Fitting a small binder to aspartate/glutamate racemase: a residue-by-residue walk

A proline built into a helix is an unusual landmark, and this site on aspartate/glutamate racemase has one. It leaves a stiff, greasy bump among oily neighbours, beside an exposed strand and a scatter of charged side chains. The binder is a minibinder of 78 residues.

Target, aspartate/glutamate racemase (possibly one domain of it): MLALLHTSMVHVPVFNALRDENHPGLELRHLVYEELLGRARGLGPAGAAEATRTVISEITAEGATAVLCTCSTIGAVAEAAGAELGVPVLRVDRPMAAAAVAYGSRITVLAALEATLRPTSDLLHEEAAAAGREVSLRPVLVPDAWRRFEKGDLEGYAWAVAEAIEEVEDADVIVLAQASMTPGAQLVPSKIPVLSSPRLGLEAAAKLV
Starting binder: MSEEKKAEIRALTAQLMIRIAQFMAFAREVKKNGLNDKKHLEKLYKMRQEIIDSLIELARKSGDSIVFKSSDDFDFFF

Backbone model:
Amino acid sequence: MLALLHTSMVHVPVFNALRDENHPGLELRHLVYEELLGRARGLGPAGAAEATRTVISEITAEGATAVLCTCSTIGAVAEAAGAELGVPVLRVDRPMAAAAVAYGSRITVLAALEATLRPTSDLLHEEAAAAGREVSLRPVLVPDAWRRFEKGDLEGYAWAVAEAIEEVEDADVIVLAQASMTPGAQLVPSKIPVLSSPRLGLEAAAKLV
Amino acid sequence: MSEEKKAEIRALTAQLMIRIAQFMAFAREVKKNGLNDKKHLEKLYKMRQEIIDSLIELARKSGDSIVFKSSDDFDFFF
């Protein structure tokens, strides 16, 4: 079965729906560990490392054959824990990053949470280097978006993301750094392709189990 | 899965997202205004537990499992 490591319970219904739509019969084990995001924001991603390694070790001992980390802020920490434990661990945004690099060189990175900009940019540079390609990244923090998310204004959050998408210029592709931003891509048309992590991430993780 | 079971899961999911949004809004209000008295905290823990119970029921209906992890001293509301 596939384990999903979440830092918010909002992701559970999202990934259940994607599984039901595209991967019927894939058994999921959700692990919701909300405090990991707070640790990563307060102490940097390394501050979540020991707790992340511990829960990945526990859930694989319980029968998970692969882990998908759905939190982009701790994605590198989760993959490093997998490497140390000898367990397949995929950060949800890696397939999106690879797709963005393959699509074009001018990549605008939208994030709602400032702490996510550097991890996402580092991932894109890593994928570019692996592909032998050069990319130009433009990181953009969506104004007031995370505040709306934190207070449960999910519709306002989606519209803030949609507005930011509409304002992007001079890019070959837009990446949404956080899985929670995905609904915003569906509210407005965009001439520039918009990539998000959940669908591609789950598709890649399904192949590991 | 039958169309009736799919419709039931969709209805439960929609109700759950509303309750999660309501919980997030109340939790933000509690944190913003420092409302750490017993009644506010009990309501927050009750709202969270009801969401957790609903997520567990959804997992059971889908053949999945779900675990919530926290340390004993983690304060969700501060």

The landmark is the target's Pro13, flanked by Met9, Val10 and Val12. Binder helices 1 and 2 cover this patch, while binder residues 65 to 69 form a strand that pairs, backbone to backbone, with the target strand running from Leu28 to Tyr33. Charged target residues, among them Arg19, Arg29, Glu34, Arg41 and Glu150, surround the oily centre. Everything said here about structures, and about how each variant fares, is computed and not measured in a laboratory. Each variant is compared with the baseline, the best design so far.

1. What happens when helix 1 is trimmed with I20V + A25G? In the baseline, the binder's Ile20 packs on the target's Met9, and Ala25 makes a backbone hydrogen bond with Lys151. The predicted effect is neutral, and the baseline stays. Val20 sits only loosely against Met9 and Val10, Gly25 keeps its backbone bond, and the binder's Arg28 now also packs on Glu150. Probably the changes are too small to matter much: both are modest trims, and Val20 is still greasy.

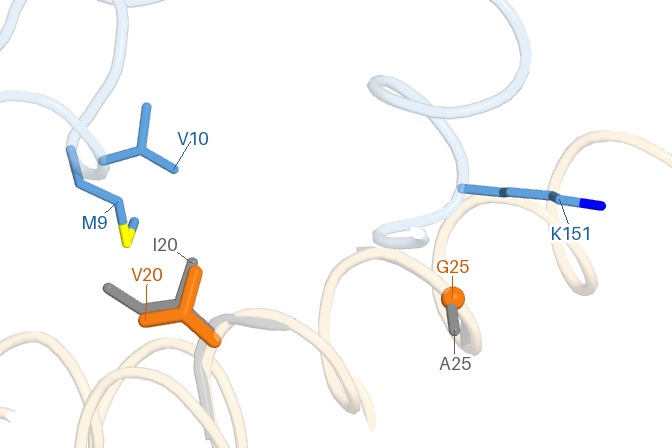
Close-up of I20V and A25G, old side chains gray and new ones orange, with the target's Met9, Val10 and Lys151 in blue. Dashes in these pictures mark polar contacts in a single prediction; the text counts only contacts that most of the models share.

2. Does the strand need its lysine, or will K69N serve? Lys69 pairs through its backbone with the target's Val32, packs on Tyr33 and Val55, and forms a salt bridge with Glu58. The predicted effect is positive, so this variant becomes the new baseline. Asn69 keeps the Val32 pairing and the Tyr33 contact but gives up Val55 and Glu58. Elsewhere, the binder's Phe23 now packs on Met9, and Leu58 on Pro13 and Asn16. Those gains fit the result, though the contacts don't show how residue 69 brings them about.

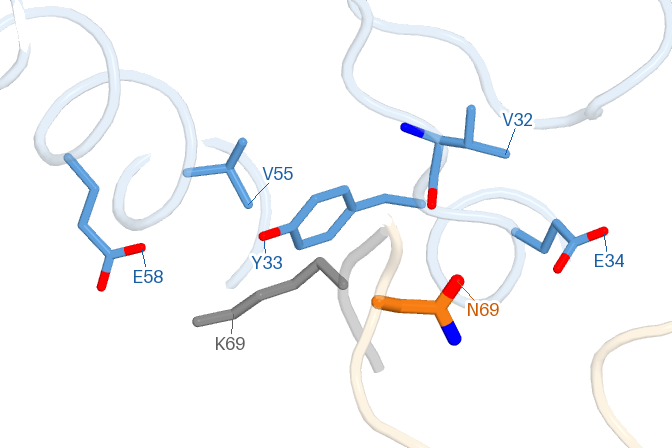
Close-up of K69N, with the target's Val32, Tyr33, Glu34, Val55 and Glu58.

3. Would a longer greasy side chain help mid-strand, as in V67L? Val67 shares backbone hydrogen bonds with the target's His30 and Val32 and packs on Leu31. For this substitution the predicted effect is neutral, and the baseline is unchanged. Leu67 repeats all those contacts, while neighbouring Ile66 loses its hold on Val32. A likely reason is that one oily side chain has simply replaced another.

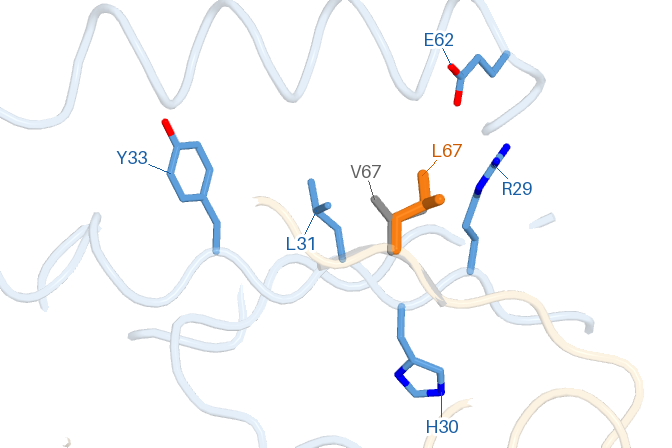
Close-up of V67L, with the target's Arg29, His30, Leu31, Tyr33 and Glu62.

4. Can the greasy patch be reshaped from both helices at once, with M17I + L55Y? Met17 packs on the target's Pro13, and Leu55 on Met9 and Val12. The predicted effect is strongly negative; the baseline stands. Ile17 finds no lasting partner on the target. Tyr55 packs on Val12 and Pro13 and hydrogen-bonds to the backbone of Met9, but no longer packs on Met9. Contacts from Ile20 to Val10, Phe23 to Met9 and Leu58 to Pro13 also vanish. Perhaps the bulkier, more polar tyrosine suits this oily patch poorly, but the pair can't be untangled.

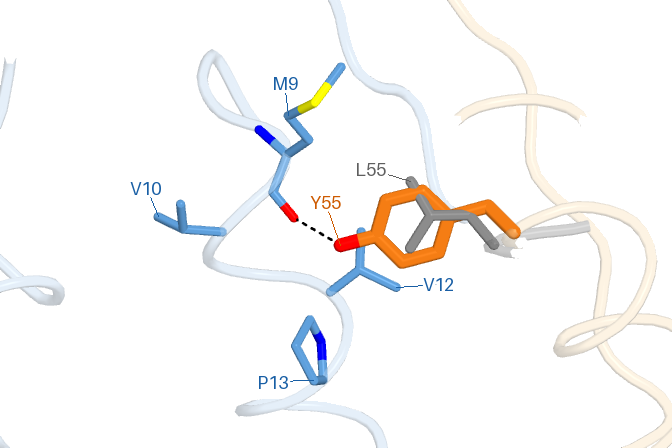
Close-up of L55Y, with the target's Met9, Val10, Val12 and Pro13.

5. How does the same patch receive more polar side chains, in I20H + S62N? Ile20 packs on the target's Met9 and Val10, and Ser62 hydrogen-bonds to Asn16. Here too the predicted effect is strongly negative, and the variant is not carried forward. The whole binder shifts. His20 keeps Met9 only, and Asn62 merely hovers near Asn16, Arg19 and Asp20. The binder's Ala21 leaves Gly152 and Leu154, and Phe23 leaves Met9, while Met1 and Ile9 pick up new contacts. Histidine is more polar than isoleucine, which may count against it here, though Asn62 could share the blame.

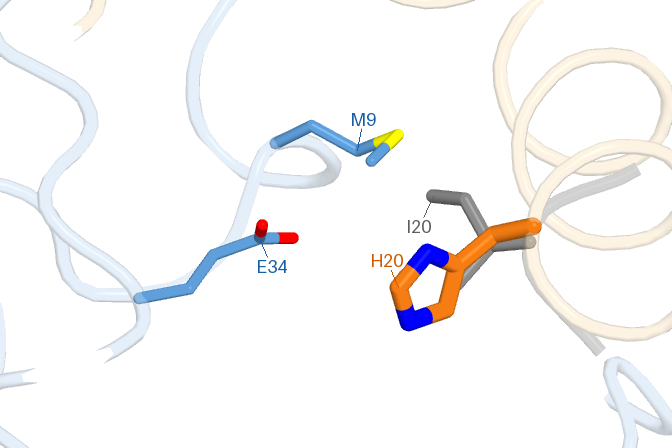
Close-up of I20H, the old binder laid onto the new pose, with the target's Met9 and Glu34.

6. Does the chain's end care about a hydroxyl group, as added by F78Y? Phe78 has no steady contact with the target in this baseline. The predicted effect is neutral, leaving the baseline as it was. Tyr78 has no steady contact either, which fits the lack of change.

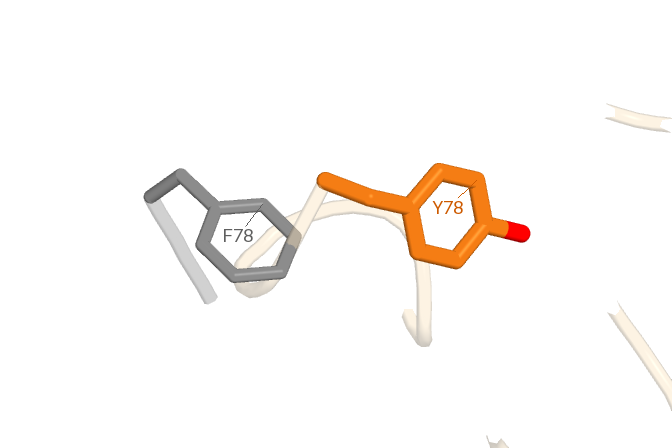
Close-up of F78Y, the old binder laid onto the new pose, with no target residue close enough to be drawn.

7. What does the loop before the strand lose or gain with D64H? Asp64 forms a salt bridge with the target's Arg19, and its side chain hydrogen-bonds to the backbone of Leu28, on which it also packs. The predicted effect is strongly negative, and the baseline holds. His64 packs on Arg19 and Pro24 and hydrogen-bonds to Asp20, but the binder shifts, and Leu58 loses Pro13 and Asn16. The likely cause is the loss of a negative charge facing Arg19.

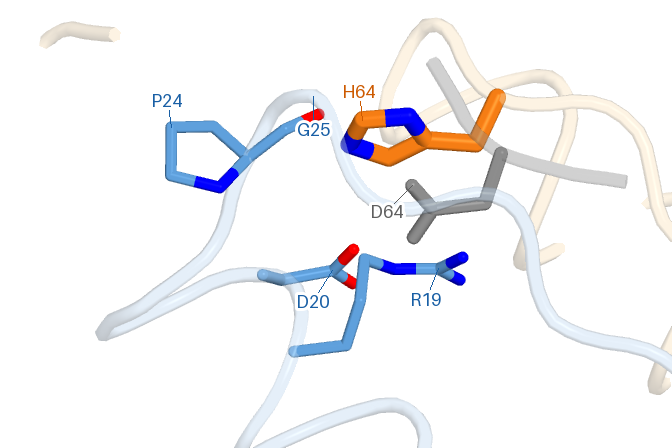
Close-up of D64H, the old binder laid onto the new pose, with the target's Arg19, Asp20, Pro24 and Gly25.

8. Do larger side chains at the strand's start and in the tail add grip, as S65M + F76W might? Ser65 shares backbone hydrogen bonds with the target's Leu28 and His30, and Phe76 packs on Glu35. The predicted effect is strongly negative, so the baseline remains. Yet Met65 keeps the pairing and adds packing on Arg29, and Trp76 reaches both Glu34 and Glu35. What disappears lies elsewhere: Leu58 leaves Pro13 and Asn16, and Ser62 loses its bond to Asn16. The contacts don't explain why, or which substitution is responsible.

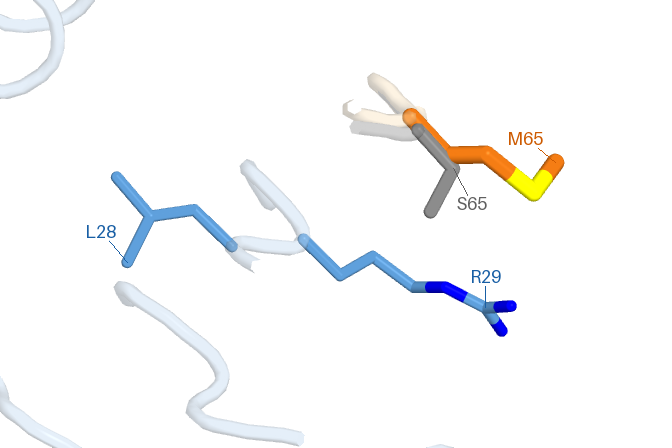
Close-up of S65M, with the target's Leu28 and Arg29.

9. Can the greasy contacts be slimmed with L58V + F68L? Leu58 packs on the target's Pro13 and Asn16, and Phe68 on Met9 and Val32. Once more the predicted effect is strongly negative, and the baseline stays in place. Val58 is left only near Asn16, and Leu68 keeps Val32 but loses Met9. Ser62 also loses Asn16, and Ile66 loses Val32, against one gain, Leu16 on Pro13. Both new side chains are smaller, so they probably cover less of the oily surface; their shares can't be separated.

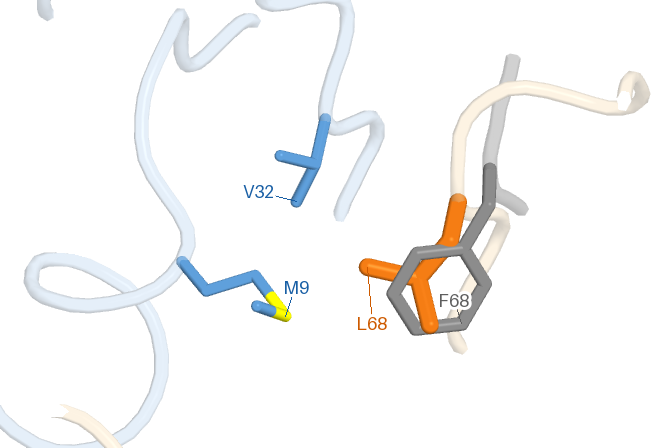
Close-up of F68L, with the target's Met9 and Val32.

10. What if two greasy residues become acids, V67E + F77E? Val67 pairs with the target's His30 and Val32 through its backbone and packs on Leu31, while Phe77 packs on Glu34. The predicted effect is positive, and this variant becomes the baseline. Glu67 keeps the pairing, forms a salt bridge with Arg29 and hydrogen-bonds to Tyr33, despite lying near the like-charged Glu62. Glu77 forms a salt bridge with Arg41. Asn69 and Ser71 gain backbone bonds to Glu34, whereas Arg48 loses its salt bridge there. Opposite charges meeting the two arginines are a plausible reason, with the credit unassigned between them.

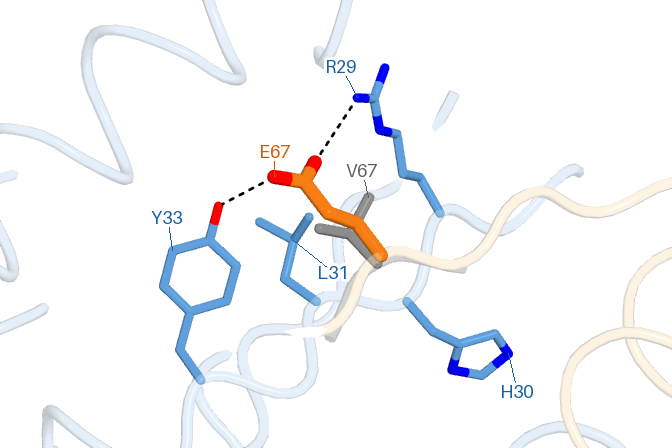
Close-up of V67E, with the target's Arg29, His30, Leu31 and Tyr33.

11. With those acids in place, is lysine welcome again, through N69K? Asn69 pairs through its backbone with the target's Val32 and Glu34 and packs on Tyr33. The predicted effect is negative, and the baseline keeps asparagine. Lys69 regains the salt bridge with Glu58 and packs on Leu31, Tyr33 and Val55, but the Glu34 pairing goes. So do Met17's contact with Val14 and Leu58's with Pro13 and Asn16. Evidently the salt bridge doesn't make up for what is lost, though the contacts don't show why the distant ones go.

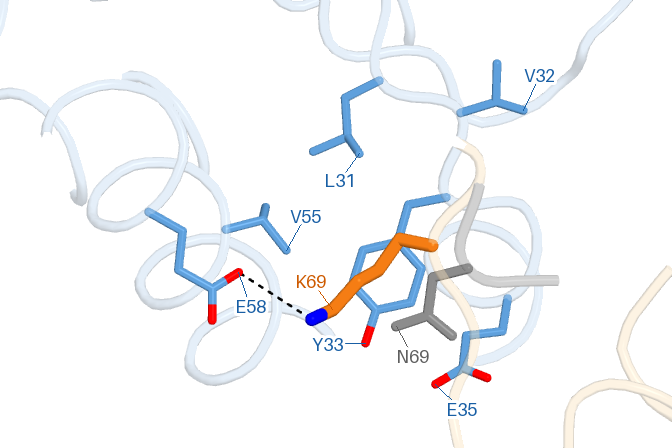
Close-up of N69K, with the target's Leu31, Val32, Tyr33, Glu35, Val55 and Glu58.

12. How much does the surface rely on two phenylalanines, tested by F68I + F78D? Phe68 packs on the target's Val32. Phe78, now docked in this baseline, packs on Val10, His11, Phe149 and Ser180, with backbone hydrogen bonds to Gln178 and Ser180. The predicted effect is neutral; the baseline is kept. Ile68 packs on Met9 and Val32. Asp78 packs on Gln178, makes a backbone bond to His11, and hydrogen-bonds through its side chain to the backbone of Ala179. New polar contacts may offset the lost greasy ones.

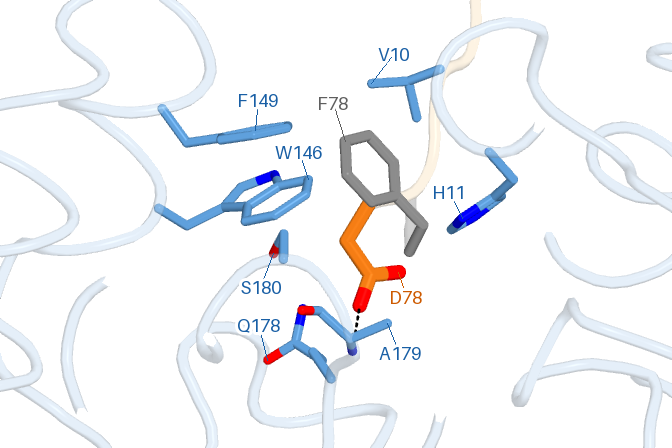
Close-up of F78D, with the target's Val10, His11, Trp146, Phe149, Gln178, Ala179 and Ser180.

13. Does a rigid residue just after the strand matter, as in S70P? Ser70 only grazes the target's Glu34. The predicted effect is neutral, with no change of baseline. Pro70 grazes Glu34 in the same way, so there is little here to gain or lose.

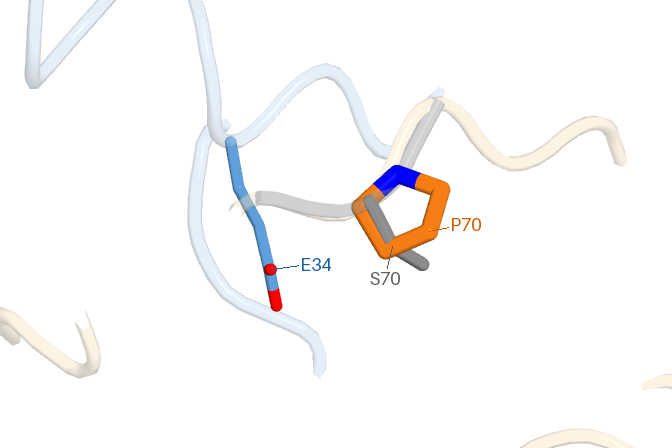
Close-up of S70P, with the target's Glu34.

14. What follows from adding polarity on helix 1 and charge after the strand, with A21S + S71D? Ala21 packs on the target's Leu154; Ser71 packs on Glu34 and makes a backbone hydrogen bond to it. The predicted effect is negative, and the baseline survives. Ser21 still packs on Leu154, but Asp71 has no lasting contact. Asn69 loses its pairing with Glu34, and Phe78 leaves Val10 and His11, although Arg48 regains its salt bridge with Glu34. Repulsion between Asp71 and Glu34 is a reasonable suspicion, not an isolated cause.

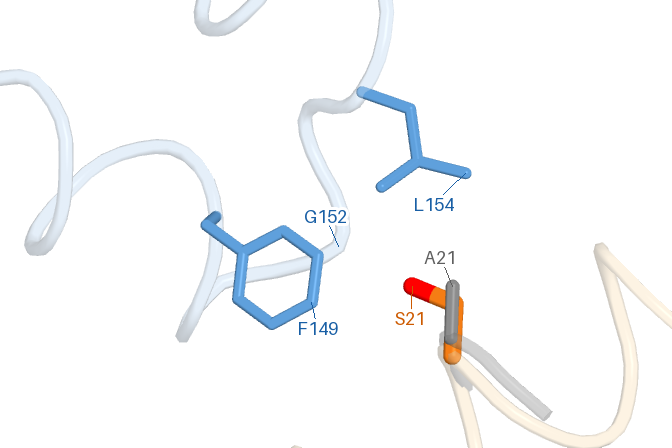
Close-up of A21S, with the target's Phe149, Gly152 and Leu154.

15. Can an aromatic ring replace the charge on helix 1, as in R28F? Arg28 packs on the target's Glu150 and forms a salt bridge with it. The predicted effect is negative, and the baseline is retained. Phe28 packs on Glu150 and Lys151, but it cannot form the salt bridge. Met17 also loses Val14, and Leu58 loses Pro13 and Asn16. The missing positive charge opposite Glu150 probably contributes.

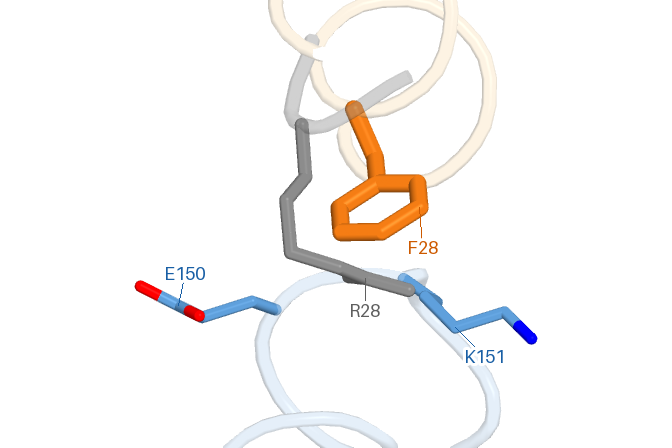
Close-up of R28F, with the target's Glu150 and Lys151.

The best design overall is the start carrying K69N + V67E + F77E.

Final binder: MSEEKKAEIRALTAQLMIRIAQFMAFAREVKKNGLNDKKHLEKLYKMRQEIIDSLIELARKSGDSIEFNSSDDFDFEF

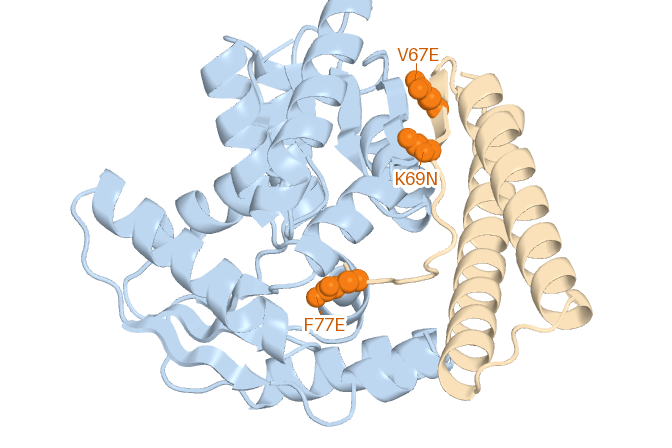
The whole final complex, target pale blue and binder pale orange, with the side chains that differ from the start as orange spheres.

What does this target want from a binder? The predictions favor a greasy helical face over Met9, Val10, Val12 and Pro13, carried by binder residues 17, 20, 55 and 58. Valine at 20 appears tolerable; histidine at 20, tyrosine at 55 and valine at 58 appear in poorly predicted variants, each alongside another substitution. Beside that face, the strand from 65 to 69 should keep its backbone pairing with the target.

Charge should be matched around the rim. Asp64 facing Arg19 and Arg28 facing Glu150 have the clearest support, since each was replaced alone and the prediction worsened. Acids at 67 and 77, facing Arg29 and Arg41, look favorable as a pair; at 67, swapping valine for leucine changes little. An acid at 71, near Glu34, is best avoided, with the caution that it was tried only with A21S.

Position 69 teaches restraint: asparagine is favored over lysine in both directions of the swap, even though lysine gains a salt bridge. A new contact is worth having only if the rest of the interface stays in place. Positions 70 and 78 look forgiving, so they promise less than the oily centre and its charged rim.